Scientist: The target is the anti-sigma factor antagonist from Planotetraspora: MELLNVTVEPAHQQVTVRVRGEIDIATADHLQHILDAALQEAQVSRLEVDMSGVRFMDCSGLRALLHAKERLEKDGGTITLVNLTPQVDRVLSILGFDHSLSHNLLDSKA

The starting nanobody, numbered sequentially along its chain, is: EVQLVESGGGVVQPGGSLRLSCVASRITSRLFAVAWYRQTPGNQRDWLATIFLRGRSYYADSVKGRFTVSRDNAKNTVYLQMNSLRPEDTALYYCRDLTYDYWGQGTLVTVSS

Predicted complex (target, then binder):
Amino acid sequence: MELLNVTVEPAHQQVTVRVRGEIDIATADHLQHILDAALQEAQVSRLEVDMSGVRFMDCSGLRALLHAKERLEKDGGTITLVNLTPQVDRVLSILGFDHSLSHNLLDSKA
Amino acid sequence: EVQLVESGGGVVQPGGSLRLSCVASRITSRLFAVAWYRQTPGNQRDWLATIFLRGRSYYADSVKGRFTVSRDNAKNTVYLQMNSLRPEDTALYYCRDLTYDYWGQGTLVTVSS
């Protein structure tokens, strides 16, 4: 089982979650649960996810982050990913997401 | 600076129950989030449950329904109630503060038939 290390730092109207390790099918549910609970406990409008320690993320990891985004947006909140590693940045770019997990309009399909 | 001390481990038969305690001292404020982990020899520490300051909690699938985490903020103490224990629950159990990343020294739980 892949080790995922997560810390949670509450701050003024924001919570910062720092993630280290790999976010894949084995770890994504754990991350999703921590994000959900942190948002509910802090009752904040901003979630910052520090990705500097994330060596690998797949679609399971992205779904966990999108779940948190959806919950935040119901209350007008925002998520921001910071300090992306090259692999994570590439995954987001290939799938068309920016660092707020919004779809980029780079596909020109609108 | 922050000290976390686990207690309550011991030997129990399968199907039995134990309650672990994690007491935090030398802190300037109450801990926002505390998690329980366990470790078997030769393996990484496995996450079990997390409880937040206001009481919201989450559980790993492997222990959901059998383990309950709770806290007493006046005592800076977090508890792990373990029911329906199985031999595979035998491990060294740790509590961990998720904000400052402090760990306790662990308390041993042995479930043997």
């Amino acid at each position: 089982m892949e080790l995922l290390n997560v810390t949670v730092e509450p701050a003024h109207q924001q919570v910062t979650v720092r993630v280290r390790g790999e976010i894949d099918i084995a770890t994504a549910d754990h991350l999703q649960h921590i994000l959900d609970a942190a948002l509910q406990e802090a009752q904040v409008s901003r979630l910052e996810v520090d990705m500097s320690g994330v060596r690998f993320m797949d679609c399971s990891g992205l779904r966990a982050l999108l779940h948190a985004k959806e919950r935040l947006e119901k209350d007008g909140g925002t998520i921001t990913l910071v300090n992306l590693t090259p692999q994570v940045d590439r995954v987001l770019s290939i799938l068309g997401f920016d660092h707020s997990l919004s779809h980029n309009l780079l596909d020109s399909k609108a | 600076e922050v000290q976390l001390v686990e207690s309550g481990g011991g030997v129990v038969q399968p199907g039995g129950s134990l309650r672990l305690s994690c007491v935090a001292s030398r802190i300037t404020s109450r801990l926002f989030a505390v998690a329980w982990y366990r470790q078997t020899p030769g393996n990484q520490r496995d996450w079990l449950a997390t409880i937040f300051l206001r009481g919201r909690s989450y559980y790993a699938d492997s222990v959901k329904g059998r383990f309950t985490v709770s806290r007493d903020n006046a005592k800076n103490t977090v508890y792990l109630q373990m029911n329906s224990l199985r031999p595979e629950d035998t491990a060294l159990y740790y509590c961990r503060d998720l904000t400052y990343d402090y760990w306790g020294q662990g308390t041993l739980v042995t479930v043997s038939s």

Every structure and binding outcome here is a computed prediction, not a measurement.

Binder F32, in CDR1, rests against target V8, P10, E41 and A42. Tell me plainly whether F32Y helps or harms predicted binding.

Colleague: It harms it. The variant has no reliable pose, so I can only suggest that the added hydroxyl suits this largely nonpolar patch poorly in this design.

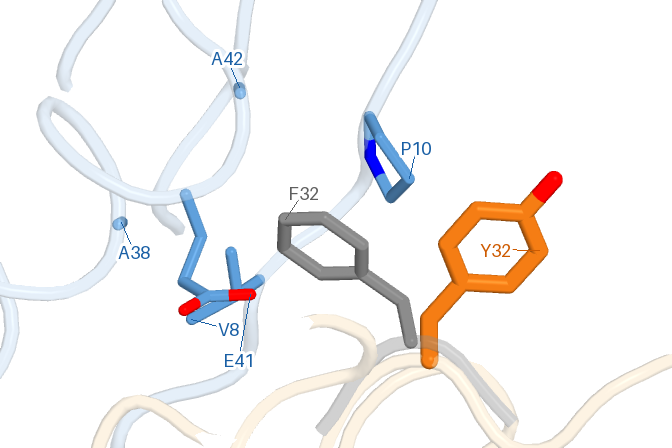
F32Y overlaid on the earlier pose near target V8, P10 and E41, with the old side chain gray, the new one orange and target residues blue. In every panel, a dashed line is a polar contact in that particular model; the discussion ignores those that don't recur across predictions.

Scientist: Binder R96, in CDR3, hydrogen-bonds to target N5. If the starting design acquires R96K, which way does predicted binding move?

Colleague: Probably nowhere, so we keep arginine. Lysine preserves the positive charge, which may suffice here, but its contacts are uncertain.

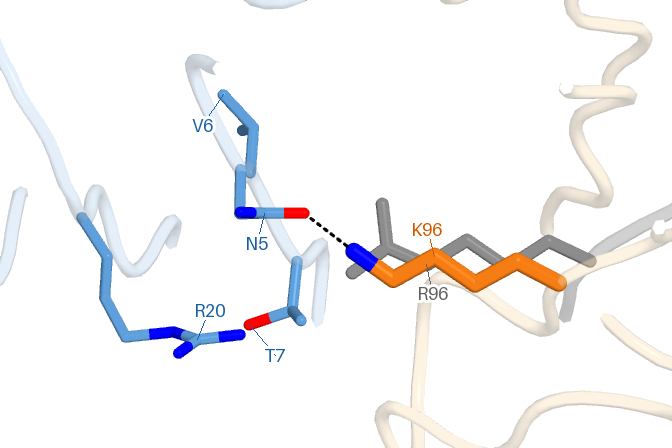
R96K beside target N5, V6, T7 and R20.

Scientist: In CDR2, binder L53 and R54 hydrogen-bond to target E41, and R54 also to Q43. Does F32L+L53V+R54F undermine what the starting design does well?

Colleague: Yes, predicted binding weakens, and no dependable pose emerges. Losing arginine's polar contacts could contribute, but the three effects can't be separated.

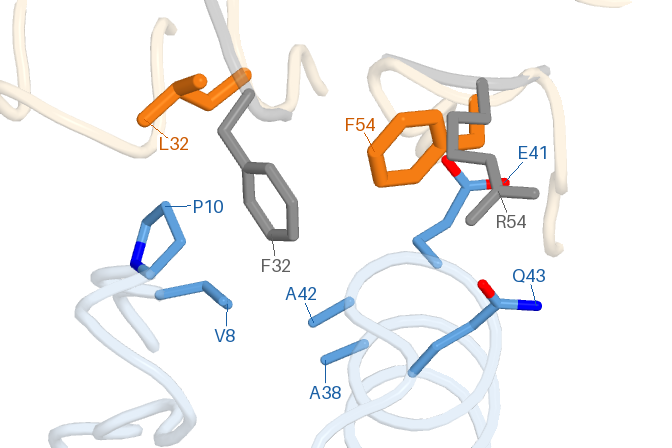
F32L and R54F overlaid on the earlier pose near target V8, P10, E41 and Q43.

Scientist: Binder T99 hydrogen-bonds to the target's V8 backbone and touches E9. How's binding affected by changing it alongside F32 and R54, in F32L+R54K+T99L?

Colleague: Negatively, the prediction says. Leucine lacks threonine's hydrogen-bonding hydroxyl, but without a trustworthy pose I can't single out a cause.

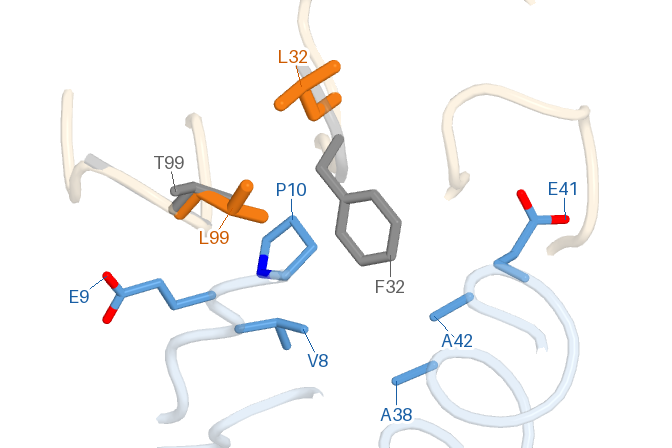
F32L and T99L overlaid on the earlier pose near target V8, E9 and P10.

Scientist: Binder Y58, in CDR2, lies against target H33 and A37. Does Y58F help or harm?

Colleague: It helps predicted binding greatly, and this variant becomes the current lead. F58 contacts H30, H33 and I34 on the target helix. Shedding the hydroxyl probably lets the ring settle against nonpolar I34 without the cost of burying a polar group.

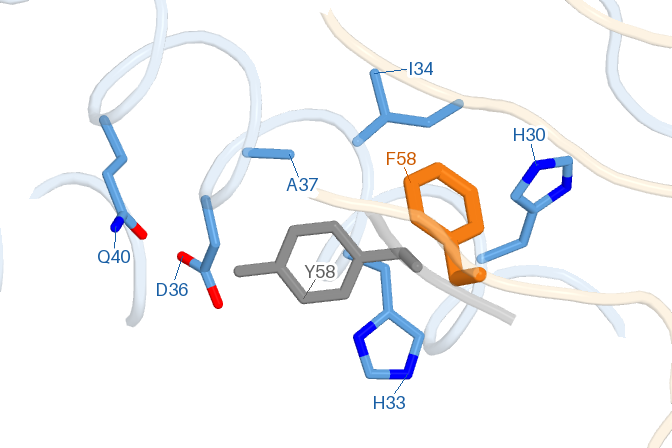
Y58F beside target H30, H33, I34 and A37.

Scientist: Suppose the current lead acquires F32V+R54K+R96L, changing side chains that touch target V8, E41 and N5, respectively. Where would binding move?

Colleague: Sharply downward, the model predicts, with no convincing pose. Losing an aromatic ring and both arginines may remove packing and hydrogen bonds together.

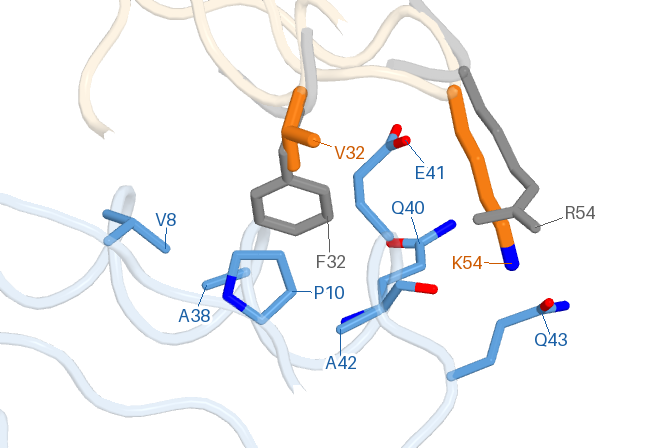
F32V and R54K overlaid on the earlier pose near target V8, P10, E41 and Q43.

Scientist: Binder F52, in CDR2, nestles against target A37, A38 and E41. Does F52Y undermine the current lead?

Colleague: Yes, predicted binding drops steeply. The variant can't be placed reliably, but I suspect the alanines leave little room for a hydroxyl, and their side chains offer it no partner.

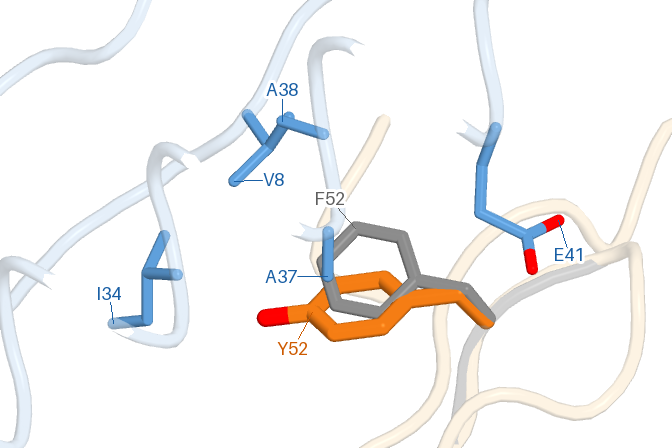
F52Y overlaid on the earlier pose near target A37, A38 and E41.

Scientist: Binder R56 touches target D36, A37 and E41, hydrogen-bonds to Q40 and E41, and sits near target R71. How's binding affected by R56T?

Colleague: Very positively in the prediction, so R56T joins Y58F in the current lead. T56 keeps those hydrogen bonds and adds one from its side chain to target E41, which binder G55's backbone now also engages. The short, neutral side chain probably fits better while relieving repulsion from R71.

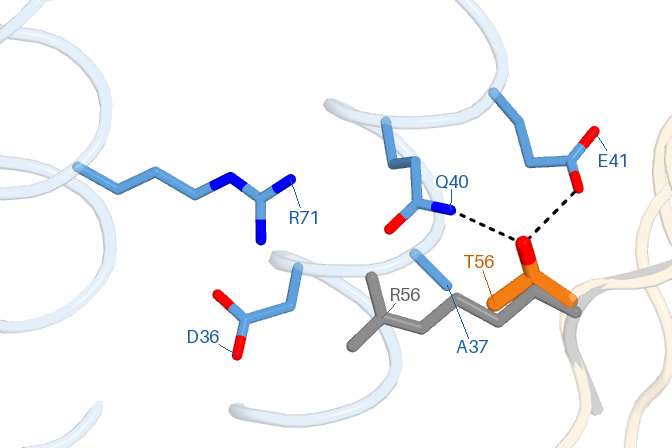
R56T beside target A37, Q40, E41 and R71.

Scientist: Binder F32, F52 and F58 cover the target around P10, A38 and I34, respectively. Tell me plainly whether F32R+F52Q+F58L helps or harms.

Colleague: It harms predicted binding badly, leaving no credible pose. Replacing three rings, two with charged or polar groups, probably strips away much of the nonpolar packing.

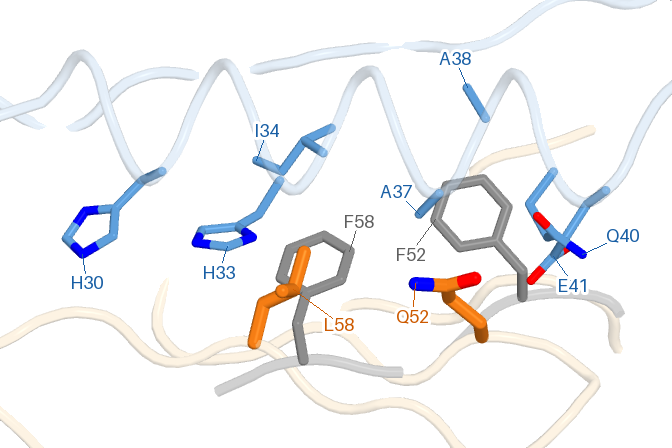
F58L and F52Q beside target H33, I34, A37 and A38.

Scientist: Binder G55 bonds to target E41, F58 touches target H30, H33 and I34, and R96 bonds to target N5 and the V6 backbone. Which way would G55N+F58L+R96I move binding?

Colleague: Far downward, by prediction. N55 only grazes E41, L58 loses H30, and I96 makes no lasting contact. Any of these losses could contribute.

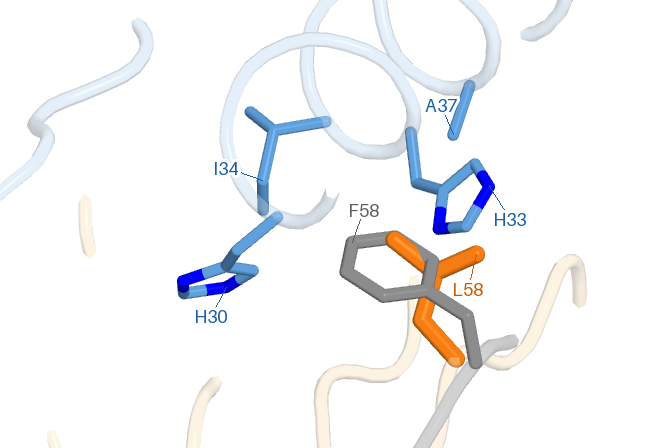
F58L beside target H30, H33 and I34.

Scientist: Binder L98, in CDR3, pairs backbone to backbone with target V8. Does L98E undermine the current lead?

Colleague: Yes, predicted binding suffers greatly, although that backbone bond survives. Despite some new packing, binder F32 loses target A42, and binder G55 and T56 lose hydrogen bonds to target E41 and Q40, respectively. The pose may shift, but E98's own contacts don't explain the drop.

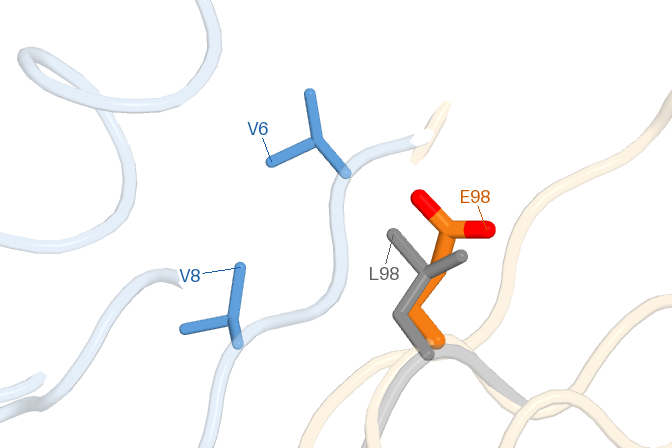
L98E beside target V6 and V8.

Scientist: Binder F32 still touches target V8, P10, E41 and A42. How's binding affected by F32Y in the current lead?

Colleague: Very negatively, as modelled. Y32 loses V8 and A42. Packing appears elsewhere, but binder R54, G55 and T56 each lose a hydrogen bond, suggesting that accommodating the hydroxyl here disturbs CDR2.

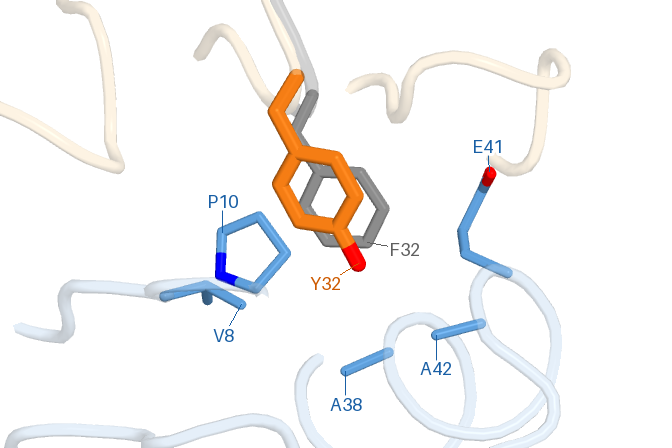
F32Y beside target V8, P10, E41 and A42.

Scientist: Binder R96 bonds to target N5 and the V6 backbone. Does R96L alone help or harm?

Colleague: It harms predicted binding. L96 has no consistent target contact, presumably because a shorter, nonpolar side chain cannot hydrogen-bond to that strand.

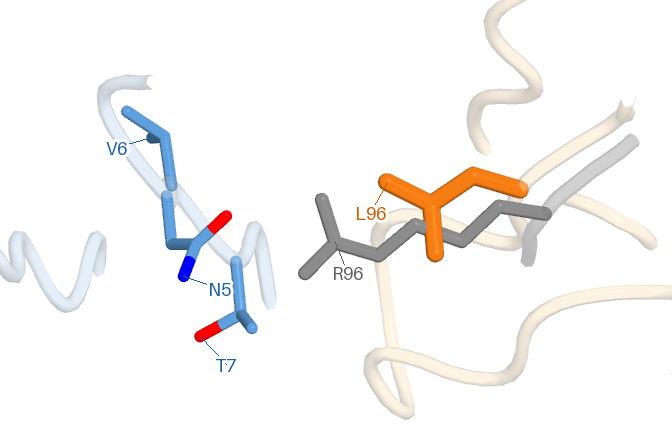
R96L beside target N5, V6 and T7.

Scientist: Binder T56 touches target A37 and bonds to Q40 and E41. If the current lead acquires T56N, where does binding go?

Colleague: Downward, the model expects. N56 retains E41 but loses A37 and Q40. Threonine's compact pairing of methyl and hydroxyl seems to suit this partly nonpolar spot better than an amide.

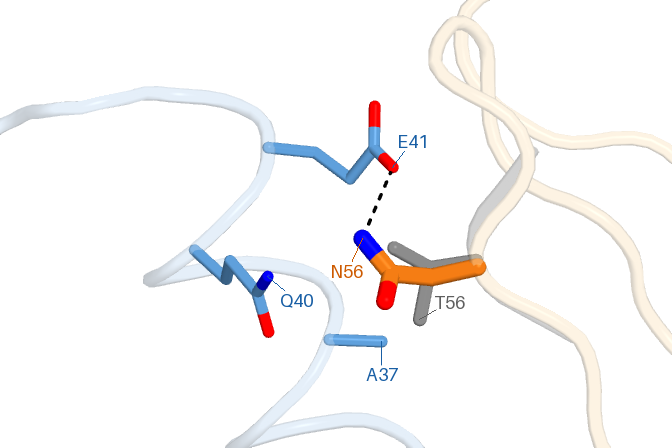
T56N beside target A37, Q40 and E41.

Scientist: Binder F58 leans on target H30, H33 and I34. Does F58N undermine that?

Colleague: Yes, with a large predicted loss. N58 touches H33 and bonds to its backbone but gives up H30 and I34. Despite gains elsewhere, CDR2 also loses hydrogen bonds. The new polar contact apparently cannot replace the ring's packing in this setting.

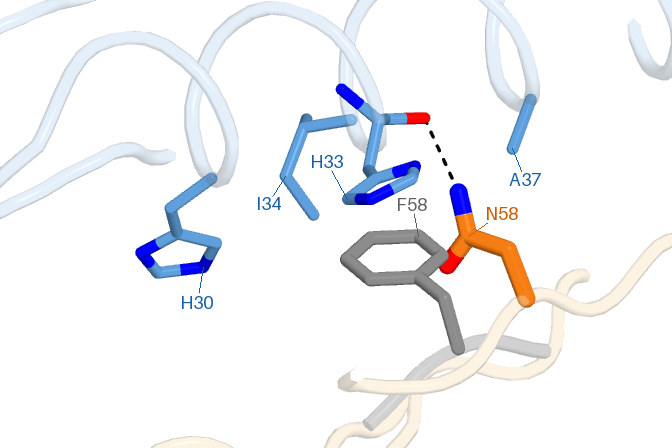
F58N beside target H30, H33 and I34.

Scientist: Binder F32 and L98 both contact target V8, while F58 lies along the target helix. How's binding affected by F32Y+F58G+L98E?

Colleague: Positively, in the prediction, making this the current lead. Y32 touches target P10 and E41, E98 keeps its backbone bond, and G58 hardly reaches target A37. Some CDR2 hydrogen bonds go, but the binder's framework gains contacts: R45 pairs with the target's M1 backbone and touches E2, while W47 meets target H33.

Removing the ring at binder position 58 may let the framework approach. However, F58G never appears alone, and the other two substitutions each hurt separately, so the credit belongs to the combination.

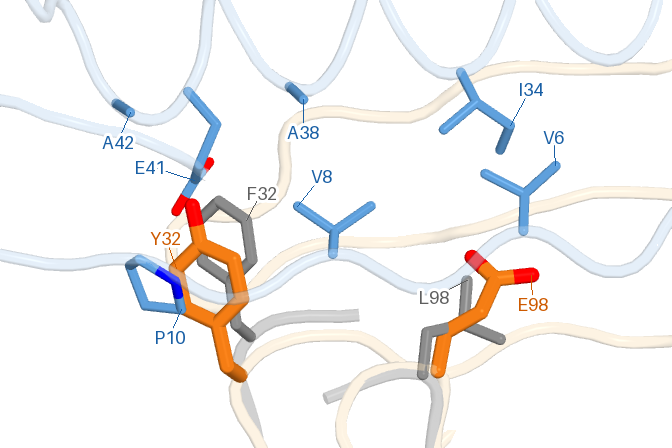
F32Y and L98E beside target V6, V8, P10 and E41.

Scientist: Binder Y32 now rests on target P10 and E41. Tell me plainly whether Y32H helps or harms.

Colleague: It harms predicted binding severely, and the pose is unresolved. Histidine's smaller, more polar ring may cover the proline less well.

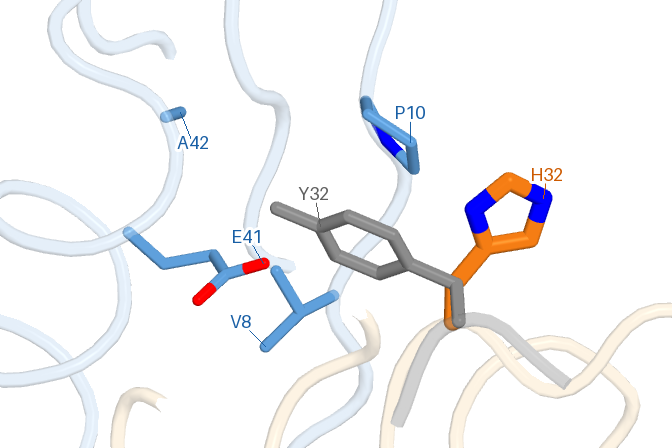
Y32H overlaid on the earlier pose near target V8, P10 and E41.

Scientist: And if that same tyrosine, against target P10 and E41, undergoes Y32F, which way would binding move?

Colleague: Probably nowhere; the prediction stays flat, and Y32 remains. F32 keeps both contacts and regains target V8, so this background seems to accept either ring.

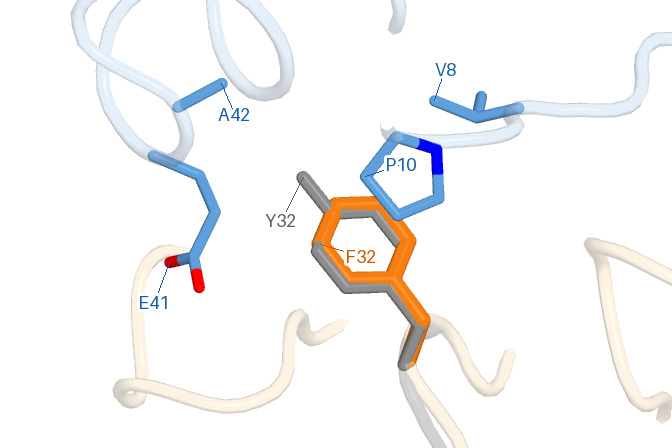
Y32F beside target V8, P10, E41 and A42.

Scientist: Which design comes out best overall?

Colleague: The one carrying F32Y+R56T+Y58G+L98E, predicted to bind far better than the start: EVQLVESGGGVVQPGGSLRLSCVASRITSRLYAVAWYRQTPGNQRDWLATIFLRGTSGYADSVKGRFTVSRDNAKNTVYLQMNSLRPEDTALYYCRDETYDYWGQGTLVTVSS

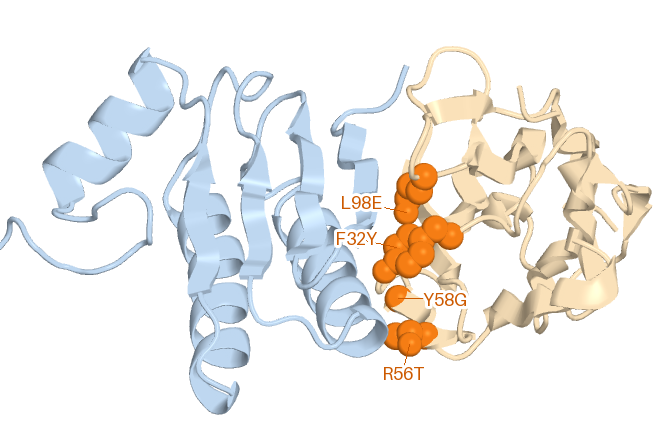
The whole final complex, with the target pale blue, the binder pale orange and side chains that differ from the start as orange spheres.

Scientist: So what does this target want from a binder?

Colleague: The predictions favor aromatic packing bordered by hydrogen bonds. On the binder, that means phenylalanine at 52 against target A37 and A38, and phenylalanine at 32 against target P10, with tyrosine matching it only in the final background. They favor threonine at 56, which joins binder L53 and R54 around target E41. Along the target's N5 to V8 strand, they favor a long, positive side chain at 96, with binder 98 and 99 bonding to the strand's backbone.

At binder position 58, phenylalanine beats tyrosine and asparagine, while glycine does well alongside Y32 and E98, with more framework contact. The predictions argue against a hydroxyl at 52, histidine at 32, arginine or asparagine at 56, and leucine at 96. They also disfavor F32Y or L98E alone, so each substitution needs judging in the design that carries it.